User: How does a binder grip a site where nonpolar side chains lie among positively charged arginines? The target is a bacterial thioesterase domain-containing protein, and the design is a 79-residue minibinder.

Target: MTDGFAMPVRVYIEDTDAGGIVYYVNYLKFMERARSEWLRELGLNQQTLLDEGTQLVVYRIACRYAKPARLDDALTVTATMANQGRCRMTFEQQVWRDKELLCSATVEIACLSADTLRPKAWPASLDLSVSAH

Starting design: STEEEFQQMFRELFEEELEAMEKVYEEYMKLIKEAEEKGDEELKKEYEKEYEEKIEEVEKYFEEKDKEIKRMRREWYNQ

In silico complex, binder last:
Amino acid sequence: MTDGFAMPVRVYIEDTDAGGIVYYVNYLKFMERARSEWLRELGLNQQTLLDEGTQLVVYRIACRYAKPARLDDALTVTATMANQGRCRMTFEQQVWRDKELLCSATVEIACLSADTLRPKAWPASLDLSVSAH
Amino acid sequence: STEEEFQQMFRELFEEELEAMEKVYEEYMKLIKEAEEKGDEELKKEYEKEYEEKIEEVEKYFEEKDKEIKRMRREWYNQ
Repeated sequence: MTDGFAMPVRVYIEDTDAGGIVYYVNYLKFMERARSEWLRELGLNQQTLLDEGTQLVVYRIACRYAKPARLDDALTVTATMANQGRCRMTFEQQVWRDKELLCSATVEIACLSADTLRPKAWPASLDLSVSAH
Repeated sequence: STEEEFQQMFRELFEEELEAMEKVYEEYMKLIKEAEEKGDEELKKEYEKEYEEKIEEVEKYFEEKDKEIKRMRREWYNQ
């Protein structure tokens, strides 16, 4: 399966404020790691994409913070490609503590030329939804 | 600030180009799928060619707009 992914994340002290609560922006970092590991499951990484002249960037993100994560929590961070076009794709991502949903996000990613930083087509190496064209 | 104004212009141009490309993609994916479902390979190839031409038109249009903003920014800093 090329459109879903989950990874464990342990909350370290560097991820938290003085009260031991994860800063909201650090959920975005956890989600980025999950998307990077999703690429690795496809046999890709940021460097191979750059070598091919492709850069993926987040241009919009909408987050909902339901419950706080705390120091030493063991989290599961998910990444599912829910929708895709020619030059963009949408991930639905969630952060869980056991069976408790802490954060959810819709992350919109644009495919860019690494040289010009302008939109370009998804490379064919990405999943079946892009190749179904 | 003036630099912030240029950065806003680039962000707006980027989103406009992305939307323009996605609109072309959506239109032609529908046409291509319909041709495939009818088994009309010649029509499918015609739509694929039209799609590529439209994408090139979008790319050229936005490339010129990007150059215009860069020129305006360069001229402002050379005052």

Advisor: It has to cover greasy surface while accommodating charges that need water or polar partners. The design starts with helix 1 against the target's strands and loops, and helix 2 touching the loops. All structures and outcomes here are computed, with no experiment behind them.

User: Binder E17 forms a salt bridge with target R118 and rests against P119. Is E17F predicted to bind better, worse or equivalently?

Advisor: Worse. F17 touches both residues, but the salt bridge disappears, as does binder E59's backbone hydrogen bond to target R118. Aromatic packing apparently cannot replace these polar contacts.

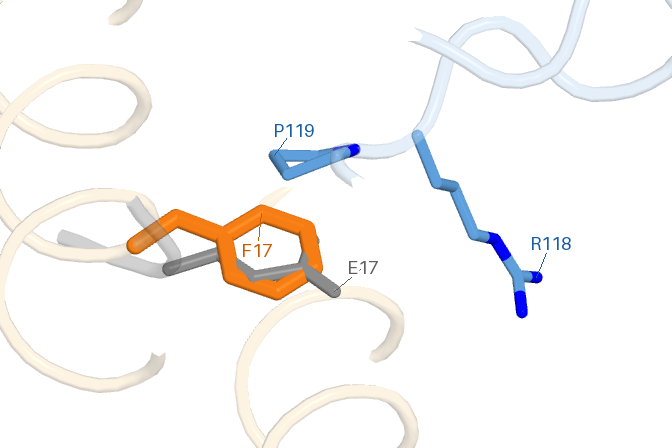
E17F beside target R118 and P119, with the old side chain gray, the new one orange and target residues blue. These views use one predicted model apiece and draw its polar contacts as dashes; the text counts only contacts that most of the models share.

User: Binder E36, on helix 1, has no lasting target contact. With E36K alone, would predicted binding stay the same?

Advisor: Yes, roughly. K36 also makes no steady contact, which probably explains the tolerance, although binder Y51 loses its hydrogen bond to target R86. The swap is not kept.

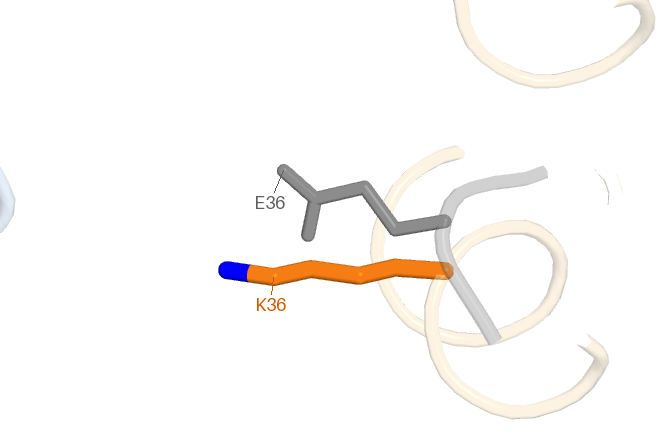
E36K, with no target residue near enough to draw.

User: Binder L18 nestles among target Y59, C87, R88 and P119. Does L18H impair predicted binding?

Advisor: Yes, severely. No reliable bound arrangement emerges. Histidine's polar ring probably suits this largely nonpolar patch poorly.

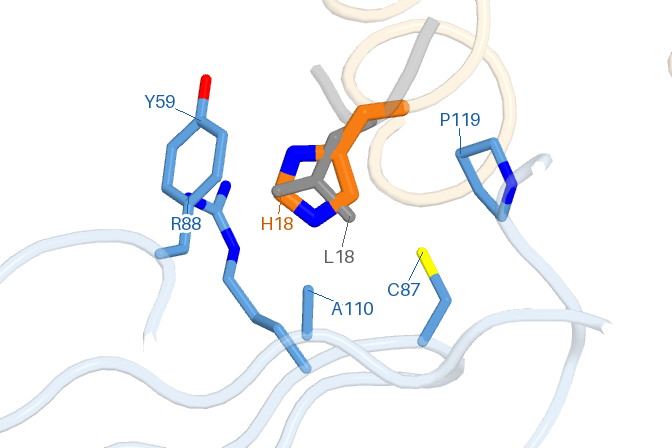
L18H among target Y59, C87, R88, A110 and P119.

User: Binder Y25 lies against target G85 and R86. Would Y25K be expected to mature affinity?

Advisor: No, predicted affinity stays about flat, and Y25 remains. K25 still touches target R86, suggesting that the ring is dispensable.

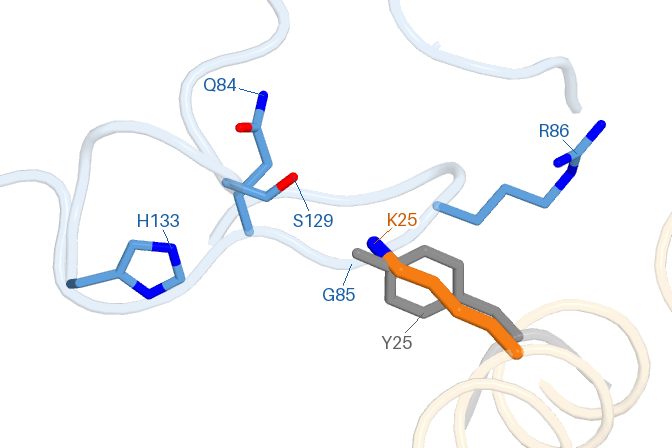
Y25K near target Q84, G85 and R86.

User: Binder E22 touches target G85 and R88 and hydrogen-bonds to the backbone of R86, C87 and R88. Binder E63 grazes target R118. How do E22R and E63R fare together?

Advisor: Predicted binding is far worse, with no dependable placement. Arginine cannot accept backbone hydrogen bonds as glutamate does, and added positive charge may repel the site, but this trial cannot separate the swaps.

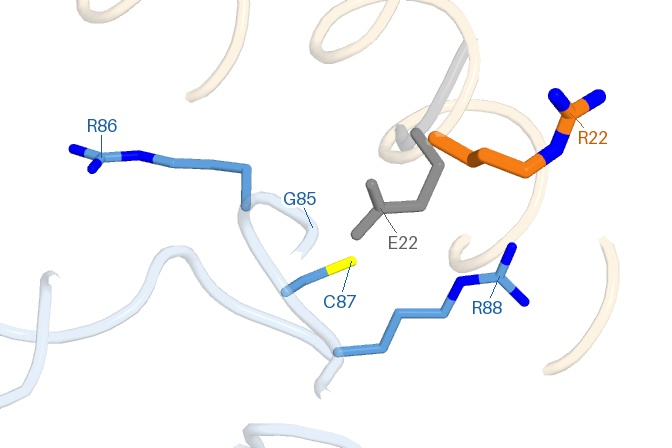
E22R beside target G85, R86, C87 and R88.

User: Binder E15 and E17 form salt bridges with target R60 and R118, respectively. Would binding hold steady with E15R and E17F?

Advisor: No, it is predicted to fall sharply, leaving the binder's position uncertain. E17F alone costs less, so placing arginine near target R60 probably adds repulsion.

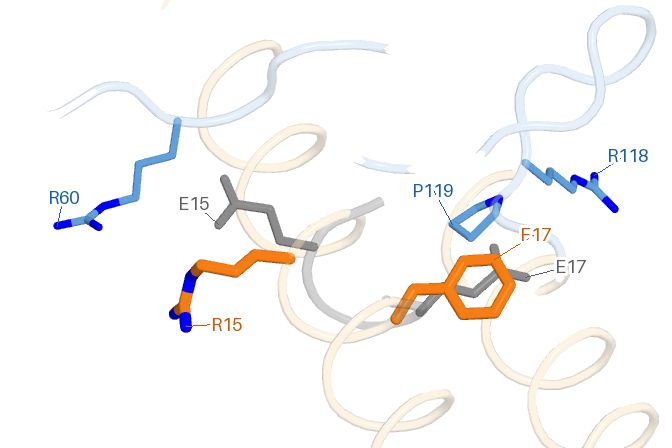
E15R and E17F with target R60, R118 and P119.

User: Is binding impaired by E22K alone, replacing the glutamate that holds the target's loop backbone?

Advisor: Yes, greatly, in the prediction. No convincing complex forms. This isolates binder position 22, where lysine presumably both removes the hydrogen-bond acceptors and repels nearby arginines.

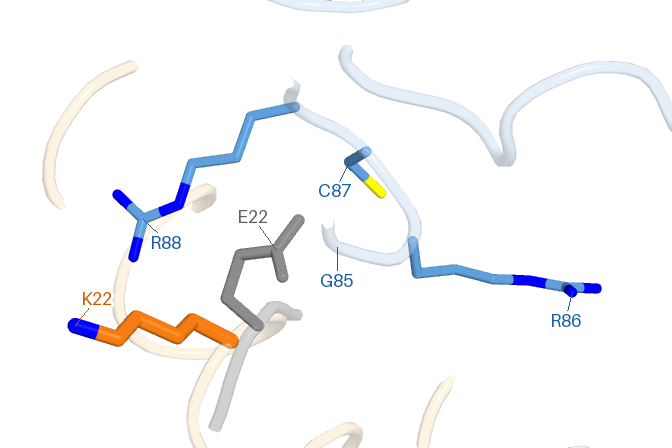
E22K laid onto the earlier design's pose, beside target G85 through R88.

User: Binder E59, on helix 2, makes a backbone hydrogen bond to target R118. Would E59Y, with E22W at the loop contact, improve affinity?

Advisor: No, predicted affinity erodes badly, and the docking is unreliable. Losing the E22 carboxylate could be enough, so tyrosine's own effect is unknown.

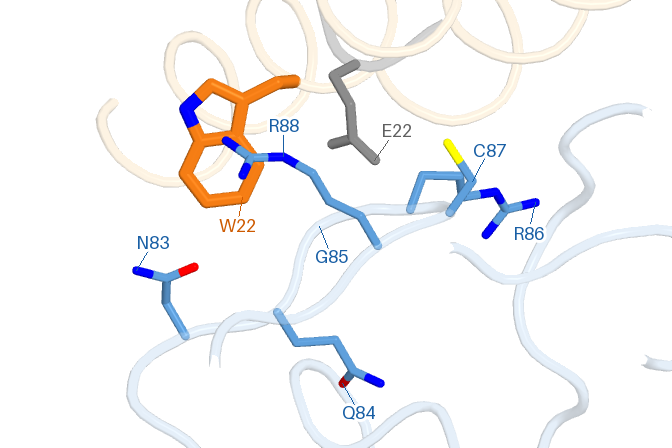
E22W beside target N83 through R88.

User: Binder M29, on helix 1, lacks a steady target contact. What is the verdict on M29V with E22A, which trims the loop-binding side chain?

Advisor: A much worse predicted binder, without a trustworthy pose. Alanine is small and neutral, suggesting that losing glutamate matters even without added bulk or positive charge, though M29V may contribute.

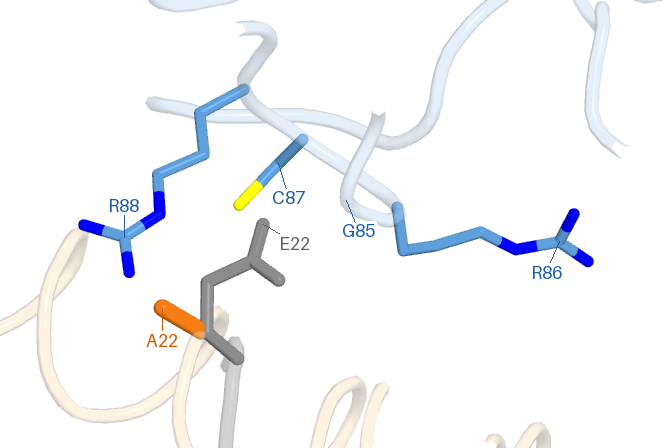
E22A facing target G85, R86, C87 and R88.

User: Binder E15 pairs with target R60, while binder K38, also on helix 1, has no regular target partner. Would E15M with K38R leave binding unchanged?

Advisor: No, predicted binding rises greatly, making this the best design so far. M15 trades the salt bridge for packing against target Y59, while R38 makes no steady contact. Binder D66 now touches target R118, and binder E22 loses its hydrogen bond to target R88's backbone. Methionine covering the aromatic ring is the likeliest explanation, although neither swap is tested alone. Both carry forward.

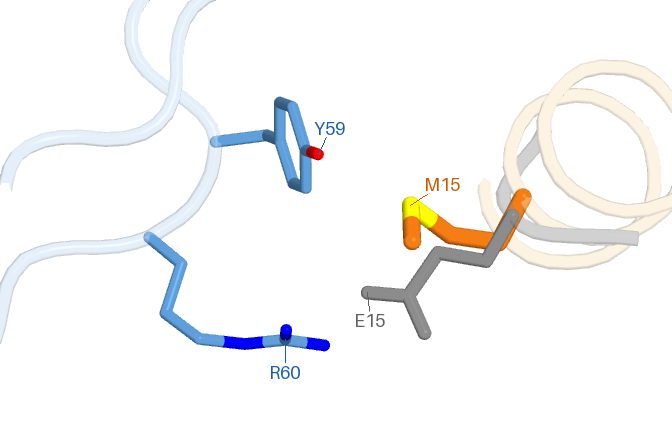
E15M beside target Y59 and R60.

User: On that design's helix 2, I55 leans on target R86 and E63 skims target R118. Do I55M and E63Q hurt binding?

Advisor: Yes, predicted binding weakens. M55 only brushes target R86, and Q63 stays marginal. Binder E59 loses a salt bridge to target R86, and binder F14 leaves target A110, despite gains at binder M21 and E22. Looser support around R86 may be responsible.

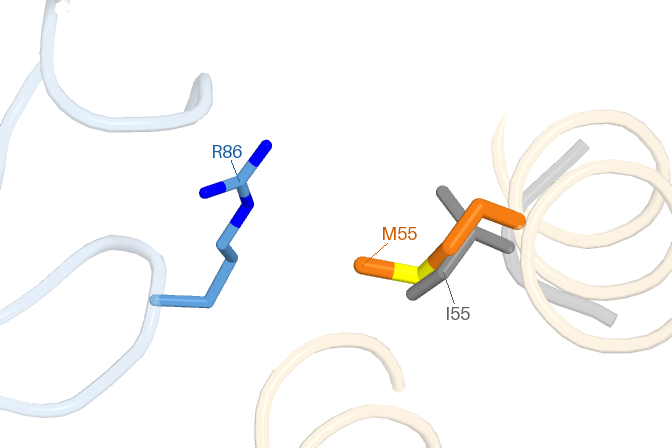
I55M beside target R86.

User: Binder L18 now contacts target Y59, C87, A110 and P119, while binder E22 holds the loop backbone and pairs with target R88. Would L18K with E22L count as affinity-maturing?

Advisor: No, computed affinity drops steeply, and no binding mode is credible. The pair puts charge into a nonpolar patch and removes it from a polar one, either of which could be damaging.

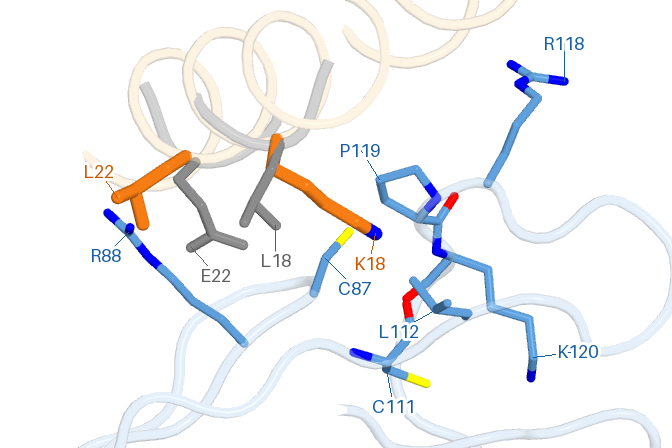
L18K and E22L laid onto the earlier design's pose, near target C87, R88, L112 and P119.

User: In that same nonpolar patch, is L18M better, worse or equivalent?

Advisor: Predicted binding is worse. M18 keeps target Y59 and C87 but loses A110 and P119, and binder M21 leaves target C87. Leucine's branched shape seems to matter alongside its hydrophobicity.

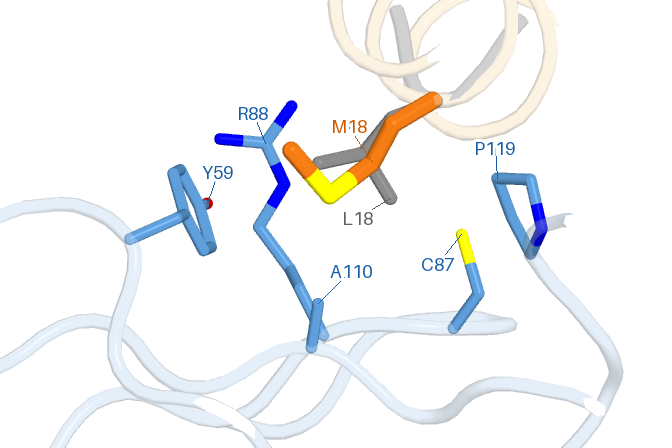
L18M among target Y59, C87, R88, A110 and P119.

User: Binder M21 sits against target R86 and C87. If M21L were the only difference, would binding remain the same?

Advisor: No, it is predicted to increase, so M21L joins the best design so far. L21 touches just target C87, and binder E26 gains a salt bridge with target R88. The less flexible leucine may seat helix 1 more favorably against the loop.

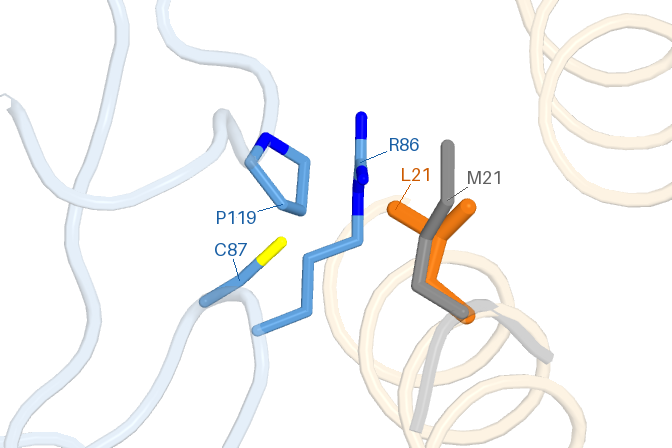
M21L near target R86, C87 and P119.

User: Binder E59 has a salt bridge to target R86 and a backbone hydrogen bond to R118. Does E59W impair binding?

Advisor: Yes, the predicted loss is large. W59 keeps the hydrogen bond and lies against target R118, but cannot pair with R86. Binder I55 also leaves target R86, and binder E22 and E26 lose their salt bridges to target R88. The contacts gained apparently cannot repay this disruption.

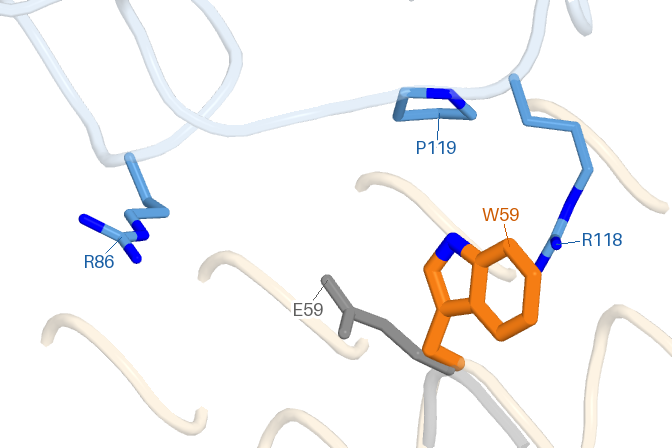
E59W with target R86, R118 and P119.

User: Binder E17 and E59 pair with target R118 and R86, respectively. Would E17W with E59W mature affinity?

Advisor: No, modelled affinity erodes heavily. The binder shifts, with W17 against target P119, and W59 touching target R118 and hydrogen-bonding to P119's backbone. Both salt bridges vanish, along with binder E26's bridge and Y51's hydrogen bond, probably outweighing the new packing.

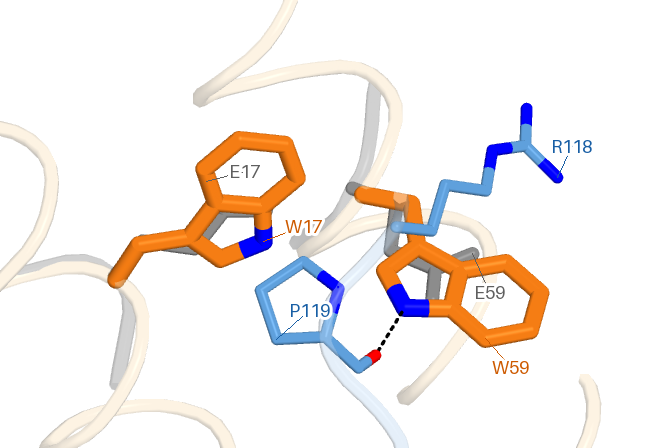
E17W and E59W near target R118 and P119, with the old binder laid onto the new pose.

User: Which design is best overall?

Advisor: The one carrying E15M, K38R and M21L. It is predicted to bind far better than the start, with a confidently modelled interface.

Final design: STEEEFQQMFRELFMEELEALEKVYEEYMKLIKEAEERGDEELKKEYEKEYEEKIEEVEKYFEEKDKEIKRMRREWYNQ

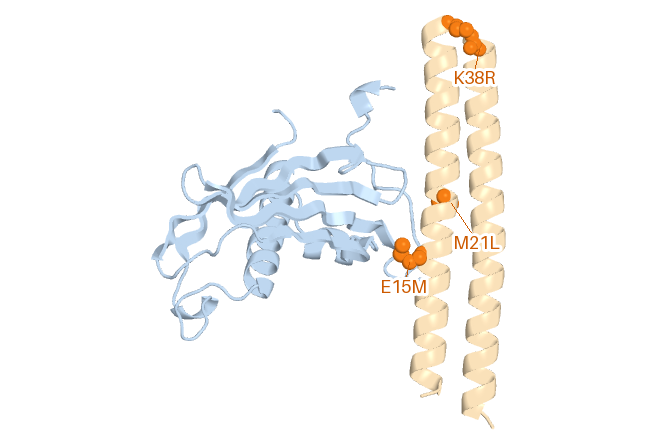
The final complex, with the target pale blue, the binder pale orange and side chains that differ from the start as orange spheres.

User: What does this target want from a binder?

Advisor: The predictions favor a nonpolar stripe on helix 1. Binder F14 covers target A110, L112 and P119, binder M15 meets target Y59, and leucines at binder positions 18 and 21 meet target C87. Leucine outperforms methionine at both of those positions.

Around that stripe, they favor glutamates: binder E22 for the target's loop backbone and R88, and binder E17, E26 and E59 for target R118, R88 and R86, respectively. Binder Y51 and I55 also support target R86, while binder positions 25 and 36 tolerate lysine.

They disfavor replacing E22, putting polar side chains at position 18, and trading the salt bridges of E17 or E59 for aromatic bulk. Positive charge at position 15 also looks unfavorable, but its salt bridge appears expendable when nonpolar packing takes its place.